Side-chain changes in a minibinder for type III pantothenate kinase

The starting design is an 81-residue helical minibinder that lies with its first and third helices against a type III pantothenate kinase from Chloroflexota. All structures and changes in binding described here are computed, not measured.

Target sequence: MLLAIDIGNSNVTIGRFRNGSLLGTRRAATNPRASSDELELLLDGLLRLDDASFADISAIACASVVPSLTAALEAVAERRERPIVVAGVGTVPLPVRVERPGDVGADRLVNALAAARLYGTPAVVADFGTATTFDCVAVDGAYVGGAIAPGLELGLEALAARTAKLPRIELRAPDRAIGRDTVSAMQAGAVLGYQALASGLLARVRRELADASGVAPEAVHTILTGGLSAAPWATAIEGVEVIDPDLTLKGLGILHAEVSGGEPLELGLG

Starting binder sequence: MFDLSNPREAGIAWSLVPRFFELYLLEEETGDKELVEKELRKVFEEYVEEYGLDDSEESYEEIKEYKDAVMKIFRRRLGRR

On the binder's first helix, W14, V17 and P18 meet a largely nonpolar helical surface that includes target A158, L159, Y194 and L197, while binder F21 covers the target strand from I148 to P150. The third helix runs along target L154 to R162, with binder R76 and R77 forming salt bridges to target E157. Each variant mutates the incumbent, the best binder so far, and is compared with it.

1. Q: What does V to A at position 17 do? A: Predicted affinity decreases, and the starting design stays. In the first helix, binder V17 rests against target A158. Alanine has two fewer methyl groups and may leave a gap, but the variant cannot be placed reliably on the target, so its contacts are unknown.

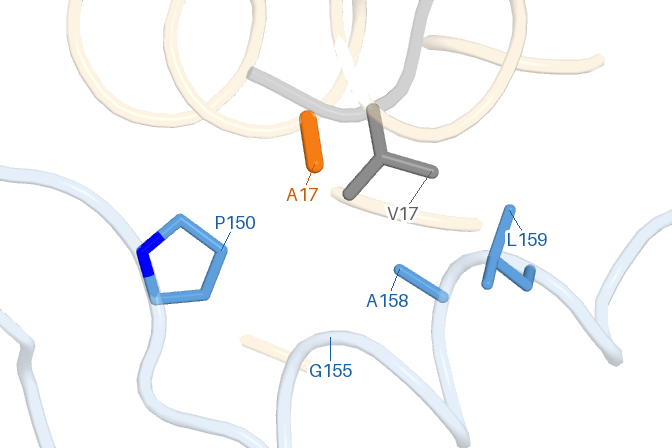
V to A at position 17, with the old side chain in gray, the new one in orange, and target P150, G155, A158 and L159 in blue. Here and below, any dashes link polar atoms that lie close in one sampled model; some don't hold up in repeat predictions, and the text doesn't count them.

2. Q: How does Y to W at position 66 fare? A: The variant is predicted to bind more tightly and becomes the incumbent. On the third helix, tyrosine lies against target R162. Tryptophan keeps that contact, reaches target L159 and hydrogen bonds to the backbone of target A158. Binder V17 also gains target L159, although binder I73 and F74 lose target A161 and A158, respectively. The indole probably helps by combining a broad nonpolar face with an NH donor.

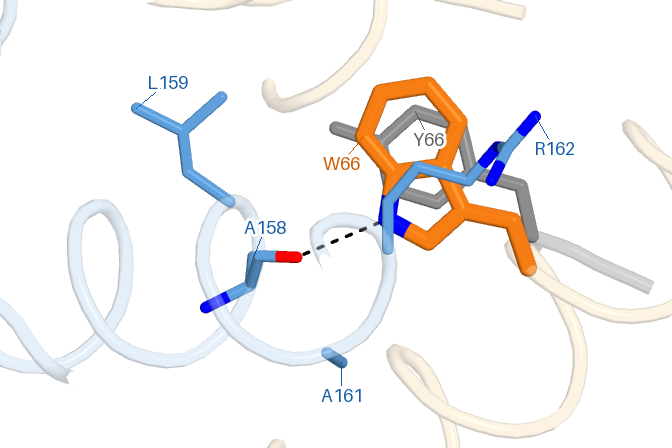
Y to W at position 66, with target A158, L159, A161 and R162.

3. Q: What follows from R to Y at position 77? A: Predicted affinity decreases sharply, so arginine stays. In the incumbent, this third-helix residue leans on target L154 and forms salt bridges with target E153 and E157. Losing a positive charge beside these acids is a likely cause, though no dependable model of the bound variant emerges.

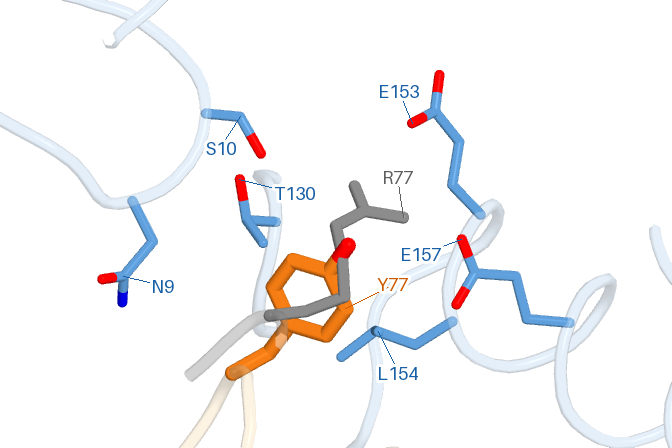
R to Y at position 77, near target E153, L154 and E157.

4. Q: What about V to I at position 17 together with L to S at position 78? A: The pair is predicted to bind far more weakly and is dropped. Binder V17 contacts target A158 and L159, and binder L78, late in the third helix, contacts target T130 and L154. The variant's placement is uncertain. Isoleucine may crowd its site, or small, polar serine may give up nonpolar contact, and the effects cannot be separated.

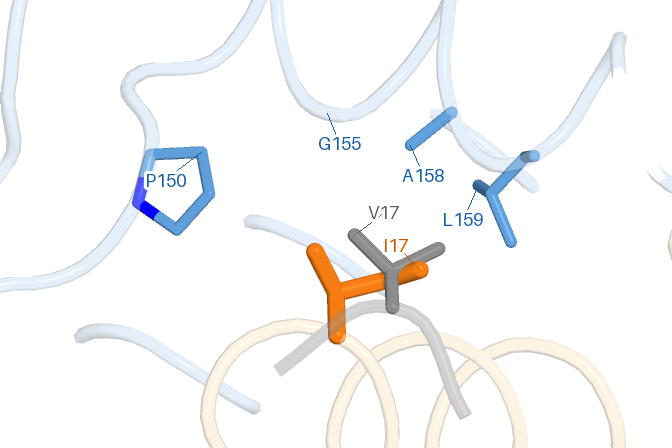
V to I at position 17, with target P150, G155, A158 and L159.

5. Q: What happens with P to H at position 18? A: Predicted affinity increases greatly, and H18 is carried forward. Proline touches target L197, whereas histidine spans target A149, L197 and L201, bridging strand and helix. Elsewhere, binder S5 and F74 pick up target A185 and A158, while binder L4 loses target L166 and binder R77 its salt bridge to target E153. Histidine plausibly fills the site better, and removing proline may also steady the first helix.

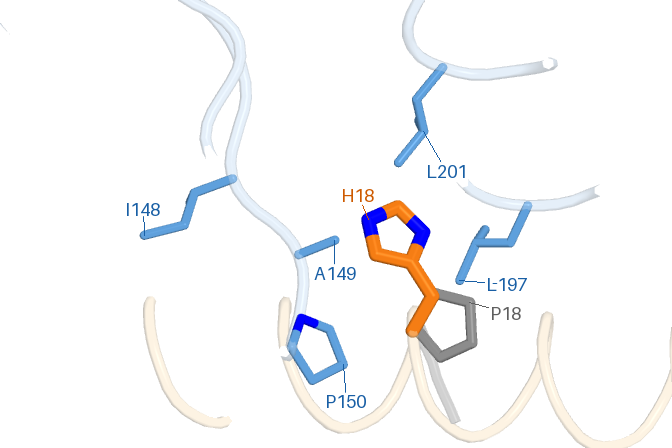
P to H at position 18, with target A149, L197 and L201.

6. Q: How does E to Q at position 62 compare? A: Predicted affinity is about the same, and the incumbent stands. The third-helix glutamate lies against target L166, while glutamine only grazes target R162. Neither the charge nor that loop contact seems to contribute much.

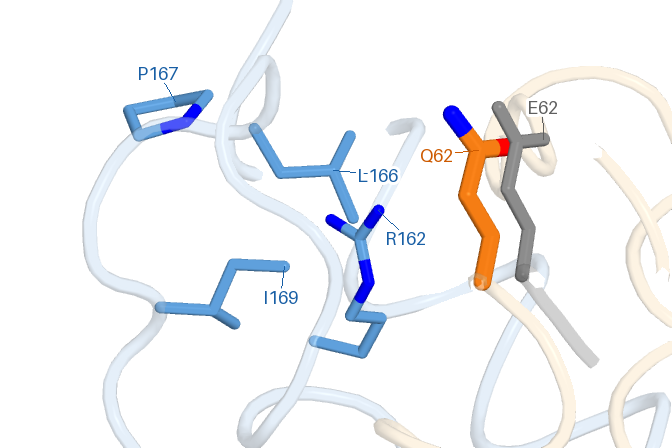
E to Q at position 62, near target R162 and L166.

7. Q: What comes of L to F at position 25 plus W to E at position 66? A: This variant is predicted to bind more weakly, and neither mutation is kept. Binder F25 settles against target I148, which leucine only brushed. Binder E66 forms a salt bridge with target R162 but loses target L159, L166 and the hydrogen bond to A158. The binder shifts, its H18 and F21 gaining contacts as its F74 leaves target P150. Losing the indole may outweigh the gains, though neither mutation is tested alone.

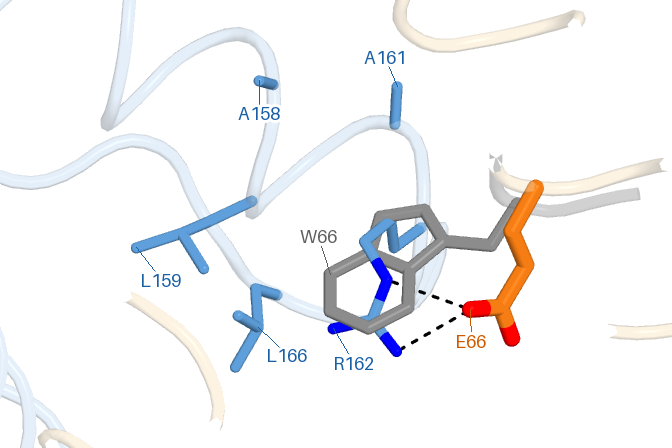
W to E at position 66, with target A158, L159, R162 and L166.

8. Q: What does F to Y at position 21 do? A: It decreases predicted affinity, so phenylalanine stays. Both rings cover target I148, A149 and P150, so the contacts do not explain the difference. One possibility is that the added hydroxyl is costly to bury against these nonpolar side chains.

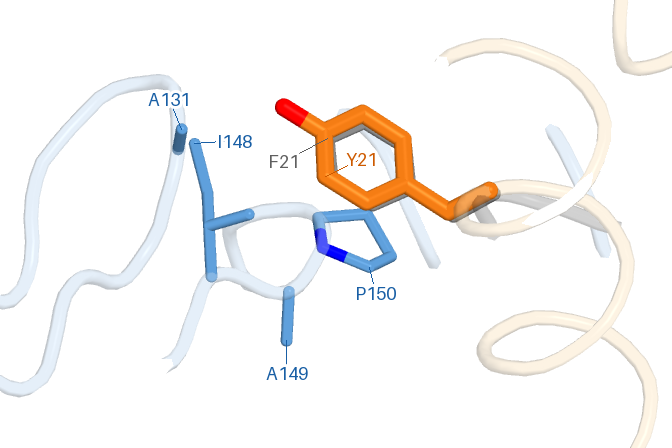
F to Y at position 21, with target A131, I148, A149 and P150.

9. Q: What is the effect of L to M at position 4? A: Predicted affinity hardly changes, and leucine is retained. From the binder's opening loop, leucine touches target L159, and methionine extends to target M186 and A190 as well. The cost of ordering a more flexible side chain may offset the added contact.

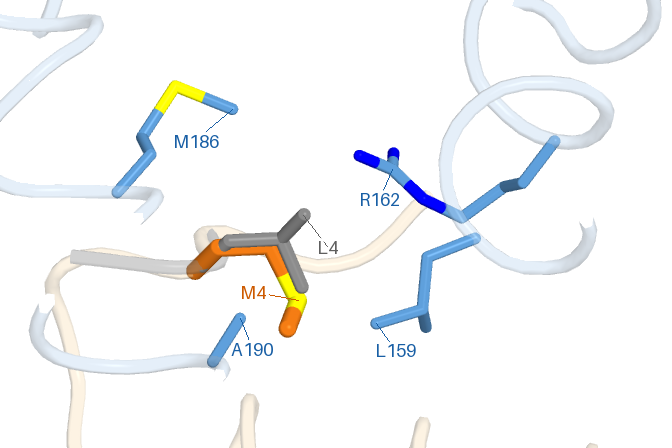
L to M at position 4, with target L159, M186 and A190.

10. Q: How does M to E at position 1 fare? A: The variant is predicted to bind about as tightly as the incumbent and is not adopted. The backbone of binder M1 hydrogen bonds to that of target P167, whereas glutamate merely skims target R162. A contact at a potentially mobile chain end may be worth little.

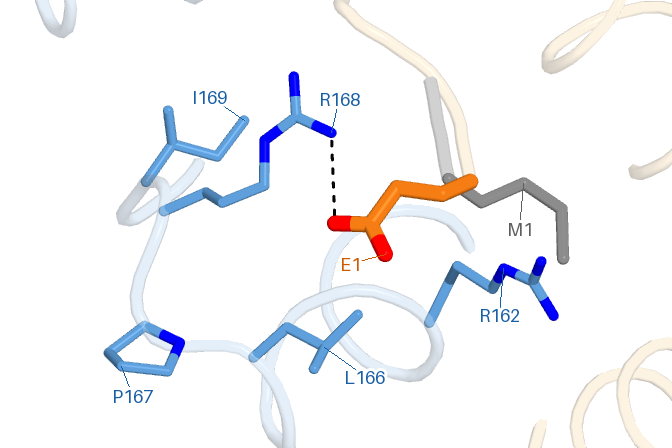
M to E at position 1, near target R162, L166 and P167.

11. Q: What happens with W to F at position 66? A: Predicted affinity decreases, and tryptophan remains. Phenylalanine still meets target R162, but loses target L159 and L166 and cannot donate the hydrogen bond to target A158. Taken with the tyrosine and glutamate results, this suggests that the site favors tryptophan's particular reach and donor placement.

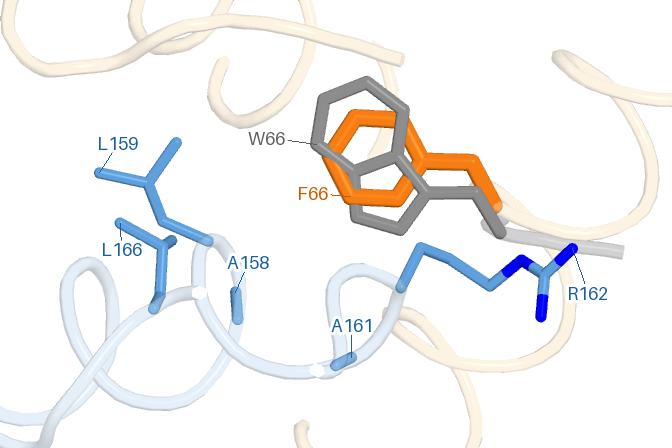
W to F at position 66, with target A158, L159, R162 and L166.

12. Q: What about F to L at position 21 together with E to Q at position 22? A: Predicted affinity increases, and both mutations enter the incumbent. Leucine covers target I148, A149 and P150, as phenylalanine did. Binder E22 had no persistent contact, but Q22 hydrogen bonds to the backbone of target I148. Binder V17 gains target P150, while binder F74 loses target P150 and A158. An amide can donate a hydrogen bond where a carboxylate cannot, and leucine may fit more easily, but the credit belongs to the pair.

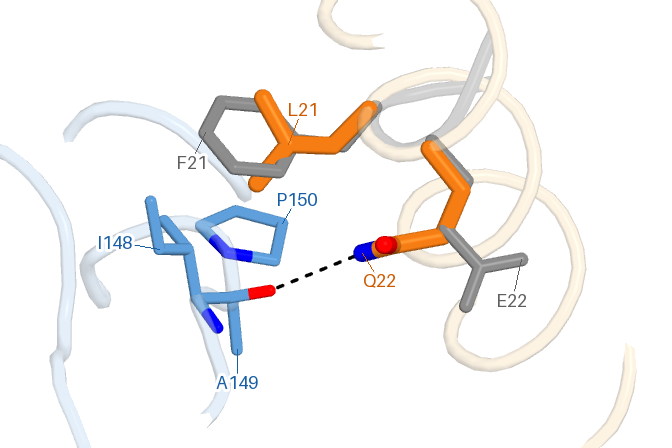
F to L at position 21 and E to Q at position 22, with target I148, A149 and P150.

13. Q: What follows from A to K at position 69? A: Predicted affinity holds roughly steady, so alanine stays. Either residue makes only glancing contact with target A161 from the third helix, and lysine's charge probably remains out in solvent.

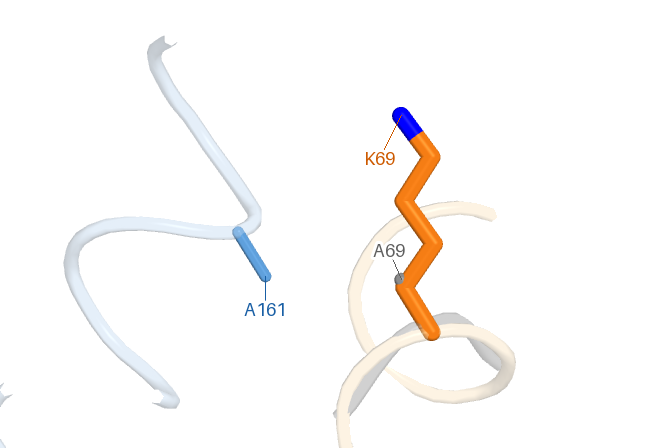
A to K at position 69, beside target A161.

14. Q: What comes of L to A at position 21 plus L to F at position 25? A: The variant is predicted to bind much more weakly and is set aside. Alanine keeps target P150 but loses I148 and A149, while either residue at position 25 meets target I148. Binder F74 regains target P150, but binder V17 loses it, binder H18 loses target A149, and binder Q22 loses its hydrogen bond. Shrinking position 21 may loosen the whole patch, although F25, also present in variant 7, could share the blame.

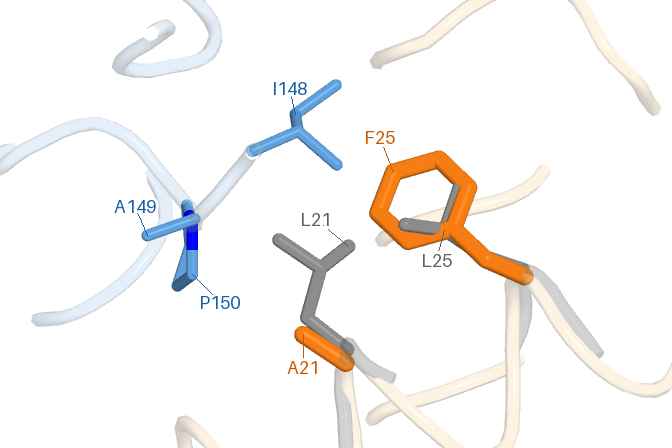
L to A at position 21 and L to F at position 25, with target I148, A149 and P150.

15. Q: How does V to F at position 17 compare? A: Predicted affinity decreases steeply, and valine is kept. Valine nestles among target P150, A158 and L159. Phenylalanine instead touches target G155 and A158, and binder W14 loses target L156. The ring is probably too bulky for a space that alanine seems to underfill.

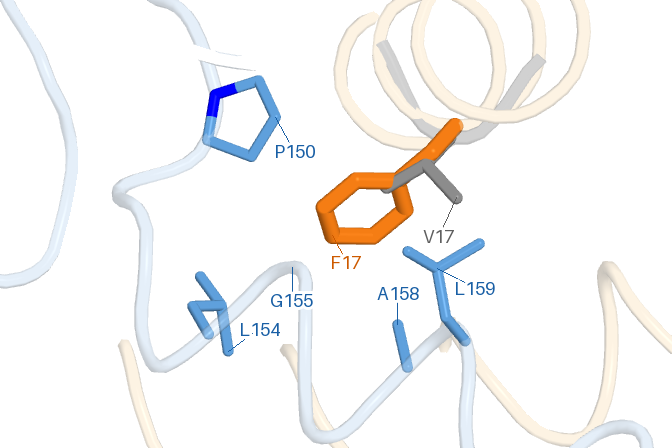
V to F at position 17, with target P150, G155, A158 and L159.

The best design overall comes from variant 12 and carries P to H at position 18, F to L at position 21, E to Q at position 22 and Y to W at position 66. It is predicted to bind far more tightly than the starting design, and its interface is modelled with confidence.

Final binder sequence: MFDLSNPREAGIAWSLVHRFLQLYLLEEETGDKELVEKELRKVFEEYVEEYGLDDSEESYEEIKEWKDAVMKIFRRRLGRR

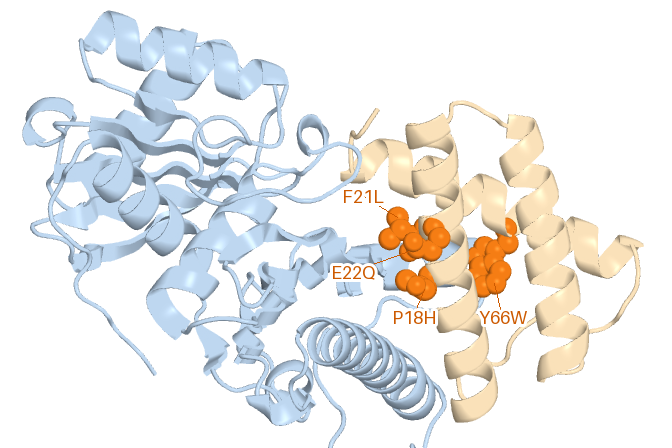
The whole final complex, with the target in pale blue, the binder in pale orange and the side chains that differ from the start as orange spheres.

Against this target, the predictions favor a first helix that fits closely between the target's strand and its nonpolar helical surface. That means a compact valine at binder position 17 and a histidine at 18 reaching target A149, L197 and L201. Along the strand, they favor leucine at 21 paired with a hydrogen-bonding glutamine at 22. Binder W14 makes broad contact in the model, though no variant tests it.

On the third helix, the predictions favor tryptophan at 66, for its packing and its bond to the target backbone, and positively charged arginine at 77 beside target E157. They disfavor alanine or phenylalanine at 17, tyrosine at 21 or 77, and smaller aromatic rings at 66. Isoleucine at 17, alanine at 21, phenylalanine at 25, glutamate at 66 and serine at 78 appear only in losing pairs, so their individual costs are uncertain. The mutations tried at binder positions 1, 4, 62 and 69 leave predicted affinity essentially unchanged.